The binder covers a patch of a methylated-DNA--protein-cysteine methyltransferase from Candidatus Dojkabacteria, where two loops lie beside short stretches of helix. The patch mixes asparagines and glutamates with aromatic and aliphatic side chains, and the binder is a nanobody (VHH) of 113 residues. Every structure and verdict here comes from computation, and no affinity has been measured.

Target sequence: MSTASDAVFRSLRLVPKGRVVTYGQLASASGIKSARAVGRILHNNPNIETNPCHRVVFADGSLSESFAFGGFEAQYELLRSEGVFFSKNKVDLKISGYHFREVDGSPLS

Starting nanobody: DVQLVESGGGLVQPGGSLRLSCAASESIADILILAWYRQGPGEQRELVAVILPTGFQSYADSVKGRFTISRDNAKNMVYLLMSNLRPEDTAVYYCNRGRERPWGQGTQVTVSS

Backbone model:
């Protein structure tokens, strides 16, 4: 497991049930320059119970067709069951978005 | 630790049916992903079917309409009912909670003309 993977999964574990983050938010919180690199790391996620990769969405709130555990529909069902709000099949990031915190408690970006 | 043990494999003719079982050592009621995977000779392991706690099911295109995943939370069992079997369904079948290691021993399904 690379240092980058450890950072991504550590940040991902902070995202609570019922909330989502974007690939860009996760990249920023993890010190990773590329949202695409985050996507590759999440694709190799060994354990969704520990590392809730279903809680990561695109910047517009859209879900992944290539979600590893059953595609778009499985991700949709998992998020809906956790209380995530959707508008036109995209996550409503104003309602269900999560903001990582700075050392002083303020949102990260 | 939840242990998952596969059983029910065997030799079957094309067009036949078989039901695989997956016995869990603990409650499965809150497990997010319960899934069947398979690995054919010289192939990579592939996802076959998924069932969520809500009862939602998802299938690989190659098995849609022929395979049915189900769960019985009272018995801590997951099942895969396989119908209209084809030679390309020949594989070792594995039950897992997501892709968590270690994998079980699996159960061999052989479809032979």
């Amino acid at each position: 497991m690379s240092t980058a993977s450890d950072a991504v999964f550590r940040s991902l574990r902070l995202v609570p049930k019922g909330r989502v983050v974007t690939y860009g938010q996760l990249a920023s919180a993890s010190g990773i320059k590329s949202a695409r690199a985050v996507g590759r790391i999440l694709h190799n996620n060994p354990n969704i119970e520990t590392n809730p990769c279903h809680r990561v969405v695109f910047a517009d709130g859209s879900l992944s067709e290539s979600f590893a555990f059953g595609g778009f529909e499985a991700q949709y069902e998992l998020l809906r069951s956790e209380g995530v709000f959707f508008s036109k099949n995209k996550v409503d990031l104003k309602i269900s978005g999560y903001h990582f915190r700075e050392v002083d408690g303020s949102p990260l970006s | 630790d939840v242990q998952l043990v596969e059983s029910g494999g065997g030799l079957v003719q094309p067009g036949g049916s078989l039901r695989l079982s997956c016995a869990a050592s603990e409650s499965i009621a809150d497990i997010l992903i319960l899934a069947w995977y398979r690995q054919g000779p010289g192939e990579q392991r592939e996802l076959v079917a998924v069932i969520l706690p809500t009862g939602f099911q998802s299938y690989a295109d190659s098995v849609k309409g022929r395979f049915t995943i189900s769960r019985d939370n009272a018995k801590n069992m997951v099942y895969l009912l396989m119908s209209n079997l084809r030679p390309e369904d020949t594989a070792v079948y594995y039950c897992n909670r997501g892709r968590e290691r270690p994998w079980g021993q699996g159960t061999q399904v052989t479809v032979s003309s």

Residues are numbered sequentially along each chain, without an antibody numbering scheme. Mutations are always in the nanobody, and each step is built on and compared with the current lead, initially the starting design.

## Step 1: D30K/V50I/G98V

D30K/V50I/G98V is predicted to be severely damaging. Originally, D30 in CDR1 only grazes the target's E49, while V50 in CDR2 and G98 in CDR3 brush the target's F69. The variant cannot be placed reliably, so its contacts are unknown. Larger side chains may crowd F69, but the three mutations cannot be judged separately.

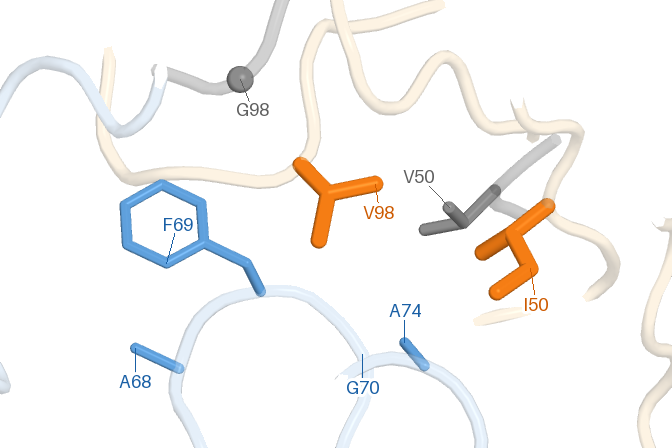
G98V and V50I near target residues A68, F69, G70 and A74, with old side chains in gray, new ones in orange and the target's residues in blue. In every panel, a dashed line is a polar contact in that particular model; the text follows the consensus of the predictions, so the two can differ.

## Step 2: E100A

E100A is predicted to be tolerated, with no real change. In CDR3, E100 hydrogen-bonds to the target's N47, whereas alanine just skims the target's P46. That bond appears dispensable, perhaps because it only offsets the cost of stripping water from a carboxylate. The starting design stays the lead.

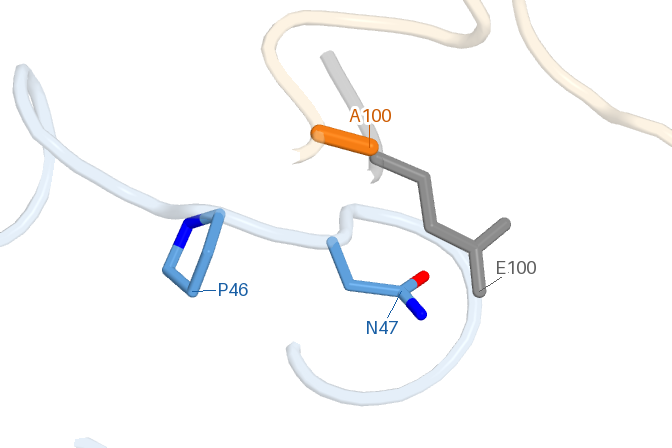
E100A beside the target's P46 and N47.

## Step 3: L52W/F56K

With L52W/F56K, the nanobody is far less likely to bind, by the model. These CDR2 residues normally rest against a target helix, L52 on L78 and F56 across E73, A74 and E77. No dependable pose emerges after the change. Tryptophan may be too large, or lysine may be a poor replacement for a flat ring despite the nearby glutamates.

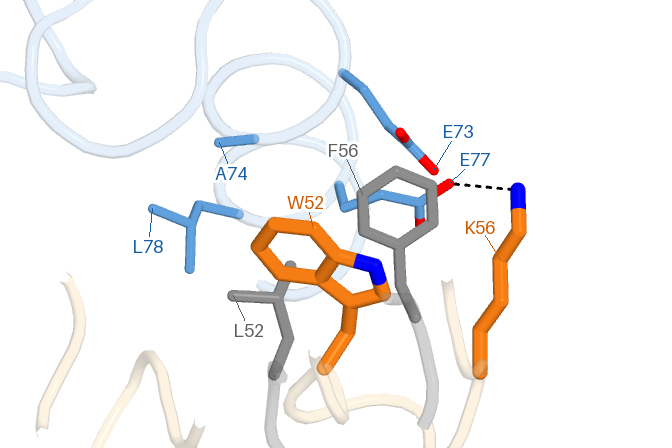
L52W and F56K with the target's E73, A74, E77 and L78.

## Step 4: L32R/S58D

The model predicts heavy damage from L32R/S58D. In the lead, L32 of CDR1 lies against the target's E49 and L78 and makes a backbone hydrogen bond to E49, while S58 of CDR2 hydrogen-bonds to the backbone of the target's G70. The variant's placement is uncertain. Both mutations introduce charge, and either could upset a contact suited to a neutral residue.

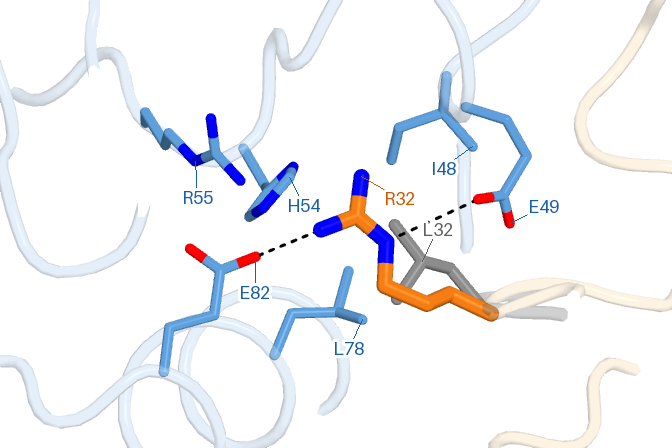
L32R among the target's I48, E49, H54, R55, L78 and E82.

## Step 5: T54N/R99Y/E100T

T54N/R99Y/E100T makes binding much less likely in the model. Beforehand, T54 in CDR2 lightly touches the target's E77 and S81, and R99 and E100 in CDR3 hydrogen-bond to the target's H43 backbone and N47, respectively. No trustworthy complex is found afterward. Since position 100 accepts alanine, suspicion falls more on the rigid tyrosine or on T54N, though neither is isolated.

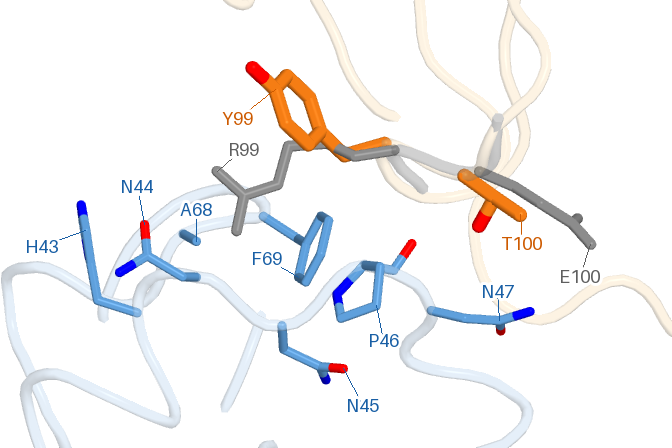
R99Y and E100T, laid onto the earlier design's pose, near the target's H43 to N47, A68 and F69.

## Step 6: F56I/R97P

F56I/R97P is expected to be highly damaging. It removes both the F56 ring from the target helix and the salt bridge between R97 of CDR3 and the target's E49, and the model settles on no clear pose. Isoleucine offers a smaller surface, while proline carries no charge and restricts the backbone. Either could account for the result.

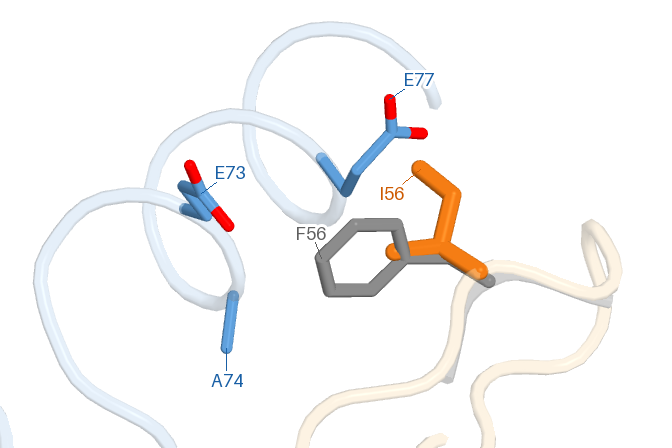
F56I, laid onto the earlier design's pose, against the target's E73, A74 and E77.

## Step 7: R99Q

R99Q is predicted to be advantageous. Arginine hydrogen-bonds to the backbone of the target's H43. Glutamine keeps that bond, adds one to the N45 backbone, and nestles against N44, N45 and F69. Elsewhere, the nanobody's T54 gains a hydrogen bond to the target's E77. A shorter, neutral amide that both donates and accepts hydrogen bonds seems to fit this stretch of backbone more closely. This variant becomes the current lead.

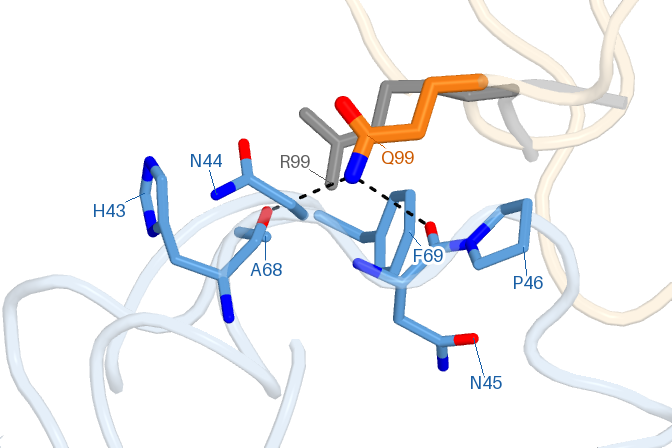
R99Q with the target's H43, N44, N45, P46, A68 and F69.

## Step 8: G98I

By the model, G98I leaves the nanobody far less likely to bind. Glycine makes only glancing contact with the target's F69, yet isoleucine here yields no credible pose. There may be no room for a branched side chain, or CDR3 may need glycine's backbone freedom. Either reading also fits G98V in step 1.

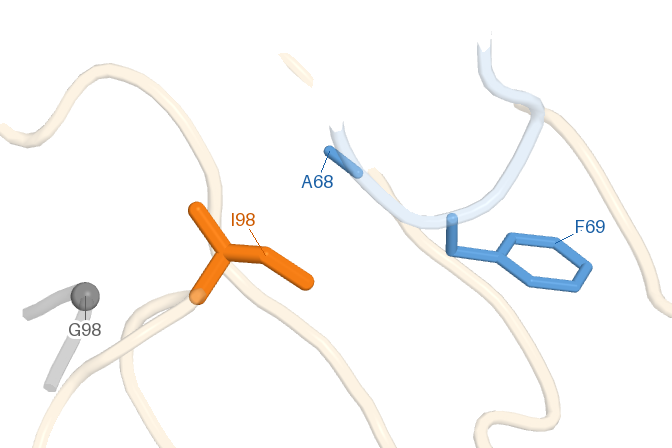
G98I next to the target's A68 and F69.

## Step 9: I33A/V50I/S58N

I33A/V50I/S58N is predicted to be strongly damaging. I33 in CDR1 contacts the target's I48 and F69, but alanine reaches only F69. I50 presses more closely on F69 than valine does, and N58 preserves the bond to the target's G70 backbone.

The nanobody's Q99 gains a backbone hydrogen bond with P46, and its E100 settles against N47. However, its framework residue L47 loses F69, and both L52 and T54 lose their contacts with E77. Reshaping the surface around F69 may shift the whole interface, though no single mutation can be blamed.

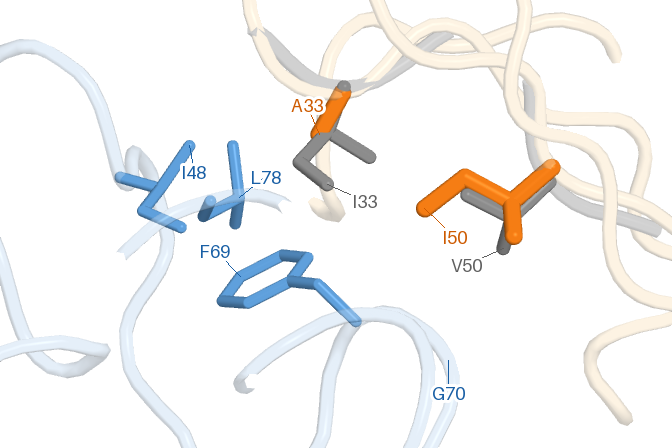
I33A and V50I around the target's I48, F69, G70 and L78.

## Step 10: T54S/E100Q

The T54S/E100Q variant is more likely to bind, according to the model. Serine gives up threonine's hydrogen bond to the target's E77 and only brushes it. Q100 keeps the hydrogen bond to the target's N47 and lies closer against it, while E100's backbone bond with P46 disappears. A neutral amide may suit this loop, which also carries the acidic E49, but the credit belongs to the pair. Both mutations pass into the current lead.

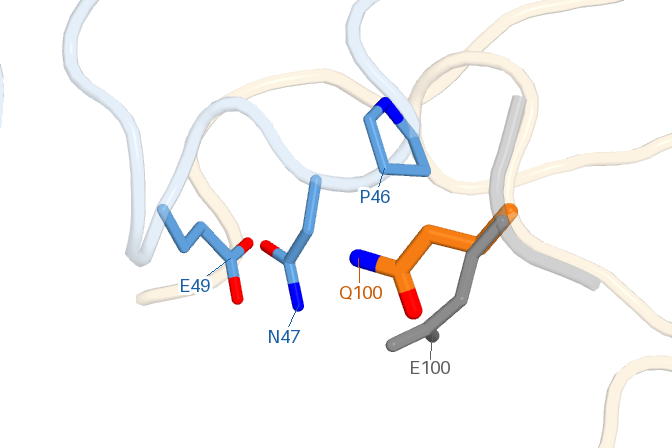
E100Q near the target's P46, N47 and E49.

## Step 11: I31V/S58T/R101E

I31V/S58T/R101E is predicted to be damaging. Position 31 in CDR1 grazes the target's E49 either way, and position 101 in CDR3 has no lasting contact before or after. T58 loses serine's bond to the target's G70 backbone, keeping only faint contact with G70, E73 and A74.

CDR3 also rearranges. G98 and Q100 gain backbone bonds with the target's I48 and P46, and Q99 gains contact with N47 but loses F69 and its bonds to H43 and N45. The new contacts apparently do not make up for those lost.

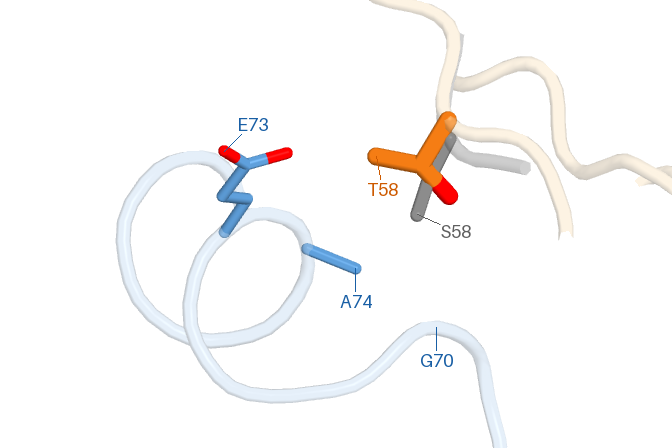
S58T beside the target's G70, E73 and A74.

## Step 12: I31V/I33L

The model treats I31V/I33L as tolerated, about level with the lead. V31 still skims the target's E49, and L33 keeps F69 while losing I48. Covering the F69 ring appears to be enough for leucine here. Neither mutation is kept.

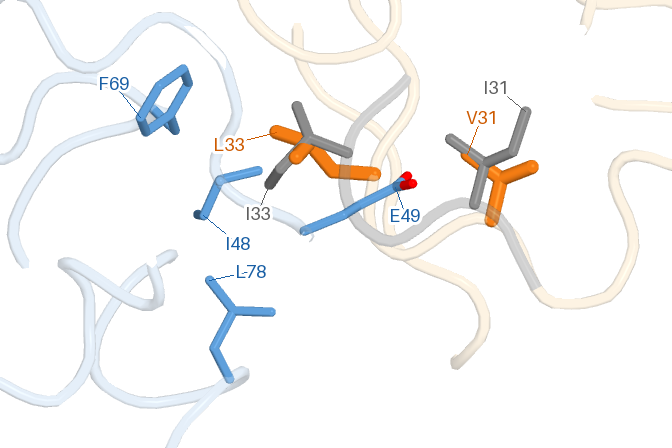
I33L and I31V with the target's I48, E49, F69 and L78.

## Step 13: I31V

I31V alone is predicted to be neutral, and the lead is unchanged. Both side chains make marginal contact with the target's E49, so the missing carbon seems to matter little. This points toward S58T, R101E or their combination as the problem in step 11.

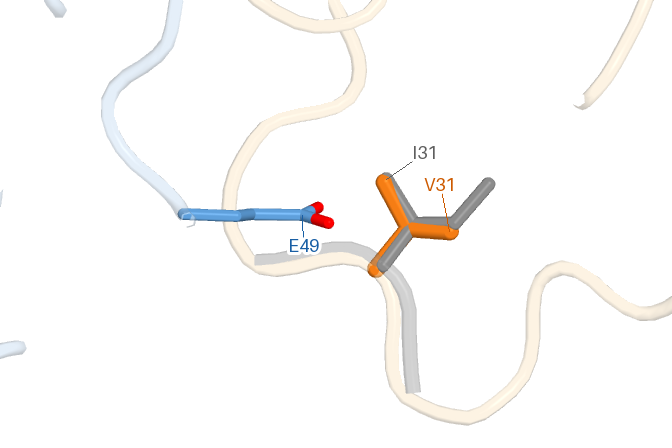
I31V near the target's E49.

## Step 14: D30G/I33L

D30G/I33L leaves the modelled likelihood of binding about the same. Position 30 makes no persistent contact as aspartate or glycine, and L33 again holds the target's F69 without I48. Both changes appear tolerated, but neither is carried forward.

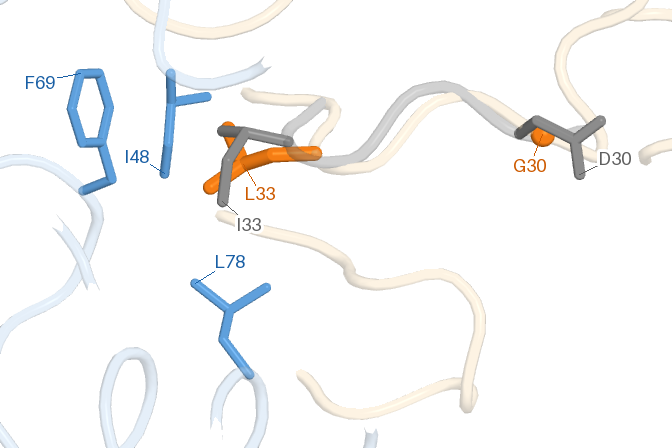
I33L and D30G, shown with the target's I48, F69 and L78.

## Step 15: S58D

Severe damage is predicted for S58D. Serine's hydrogen bond to the target's G70 backbone is gone, and the new carboxylate sits close to the target's E73. The nanobody's L32 also loses contact with I48, while Q100 gains a backbone bond with P46. Charge repulsion and the lost bond are the likely causes, and could also explain step 4 without involving L32R.

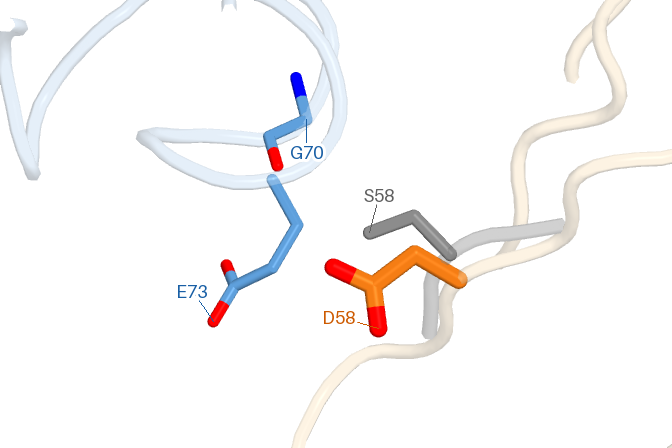
S58D beside the target's G70 and E73.

## Step 16: I33L/P53E/Q57T

I33L/P53E/Q57T is predicted to be advantageous and becomes the current lead. L33 once more keeps the target's F69 and gives up I48. Positions 53 and 57 in CDR2 have no stable target contact before or after, so the contacts do not explain the gain. Because I33L looks neutral in steps 12 and 14, an indirect effect on CDR2's shape is plausible, but untested.

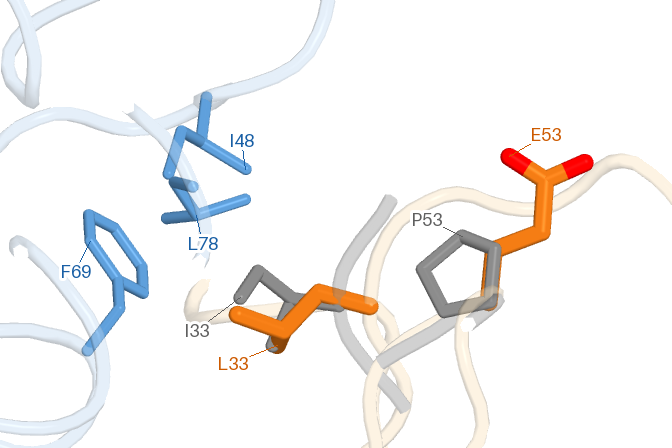
I33L and P53E, shown with the target's I48, F69 and L78.

## The resulting design

The best design overall carries I33L/P53E/T54S/Q57T/R99Q/E100Q. By the model, it is far more likely to bind than the starting nanobody, and its interface is predicted with confidence. In this complex, S54 does hydrogen-bond to the target's E77.

Final nanobody: DVQLVESGGGLVQPGGSLRLSCAASESIADILLLAWYRQGPGEQRELVAVILESGFTSYADSVKGRFTISRDNAKNMVYLLMSNLRPEDTAVYYCNRGQQRPWGQGTQVTVSS

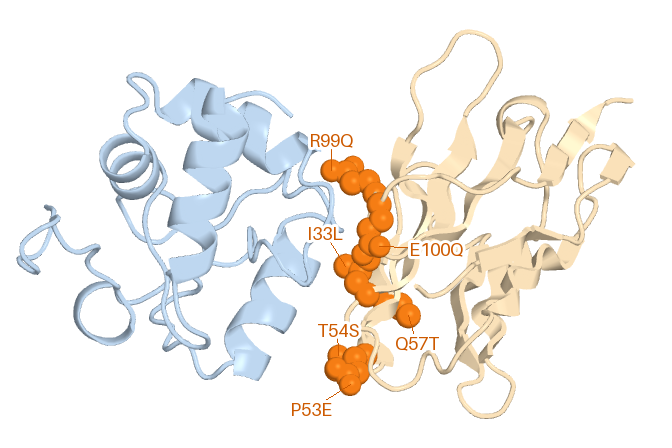
The whole final complex, with the target in pale blue, the nanobody in pale orange and side chains that differ from the start as orange spheres.

## What the predictions favor

The predictions favor nonpolar cover for the target's F69, supplied by the nanobody's L33 and L47, with leucine or isoleucine acceptable at 33. They favor leucines at 32 and 52 against the target's L78, an aromatic F56 across its E73, A74 and E77, and a positive R97 paired with its E49. Positions 32, 52, 56 and 97 are only mutated in combinations, so their individual needs are less certain.

Small or neutral polar side chains suit the rest. The nanobody's Q99 reaches the target's H43 and N45 backbone, and S58 reaches the G70 backbone. Q100 meets N47 and S54 meets E77, though these bonds appear less essential. Positions 30 and 31 accept the smaller residues in steps 12 to 14.

The clearest things to avoid, by the model, are a bulky branched replacement for the nanobody's G98 and a negative charge at its position 58, next to the target's E73.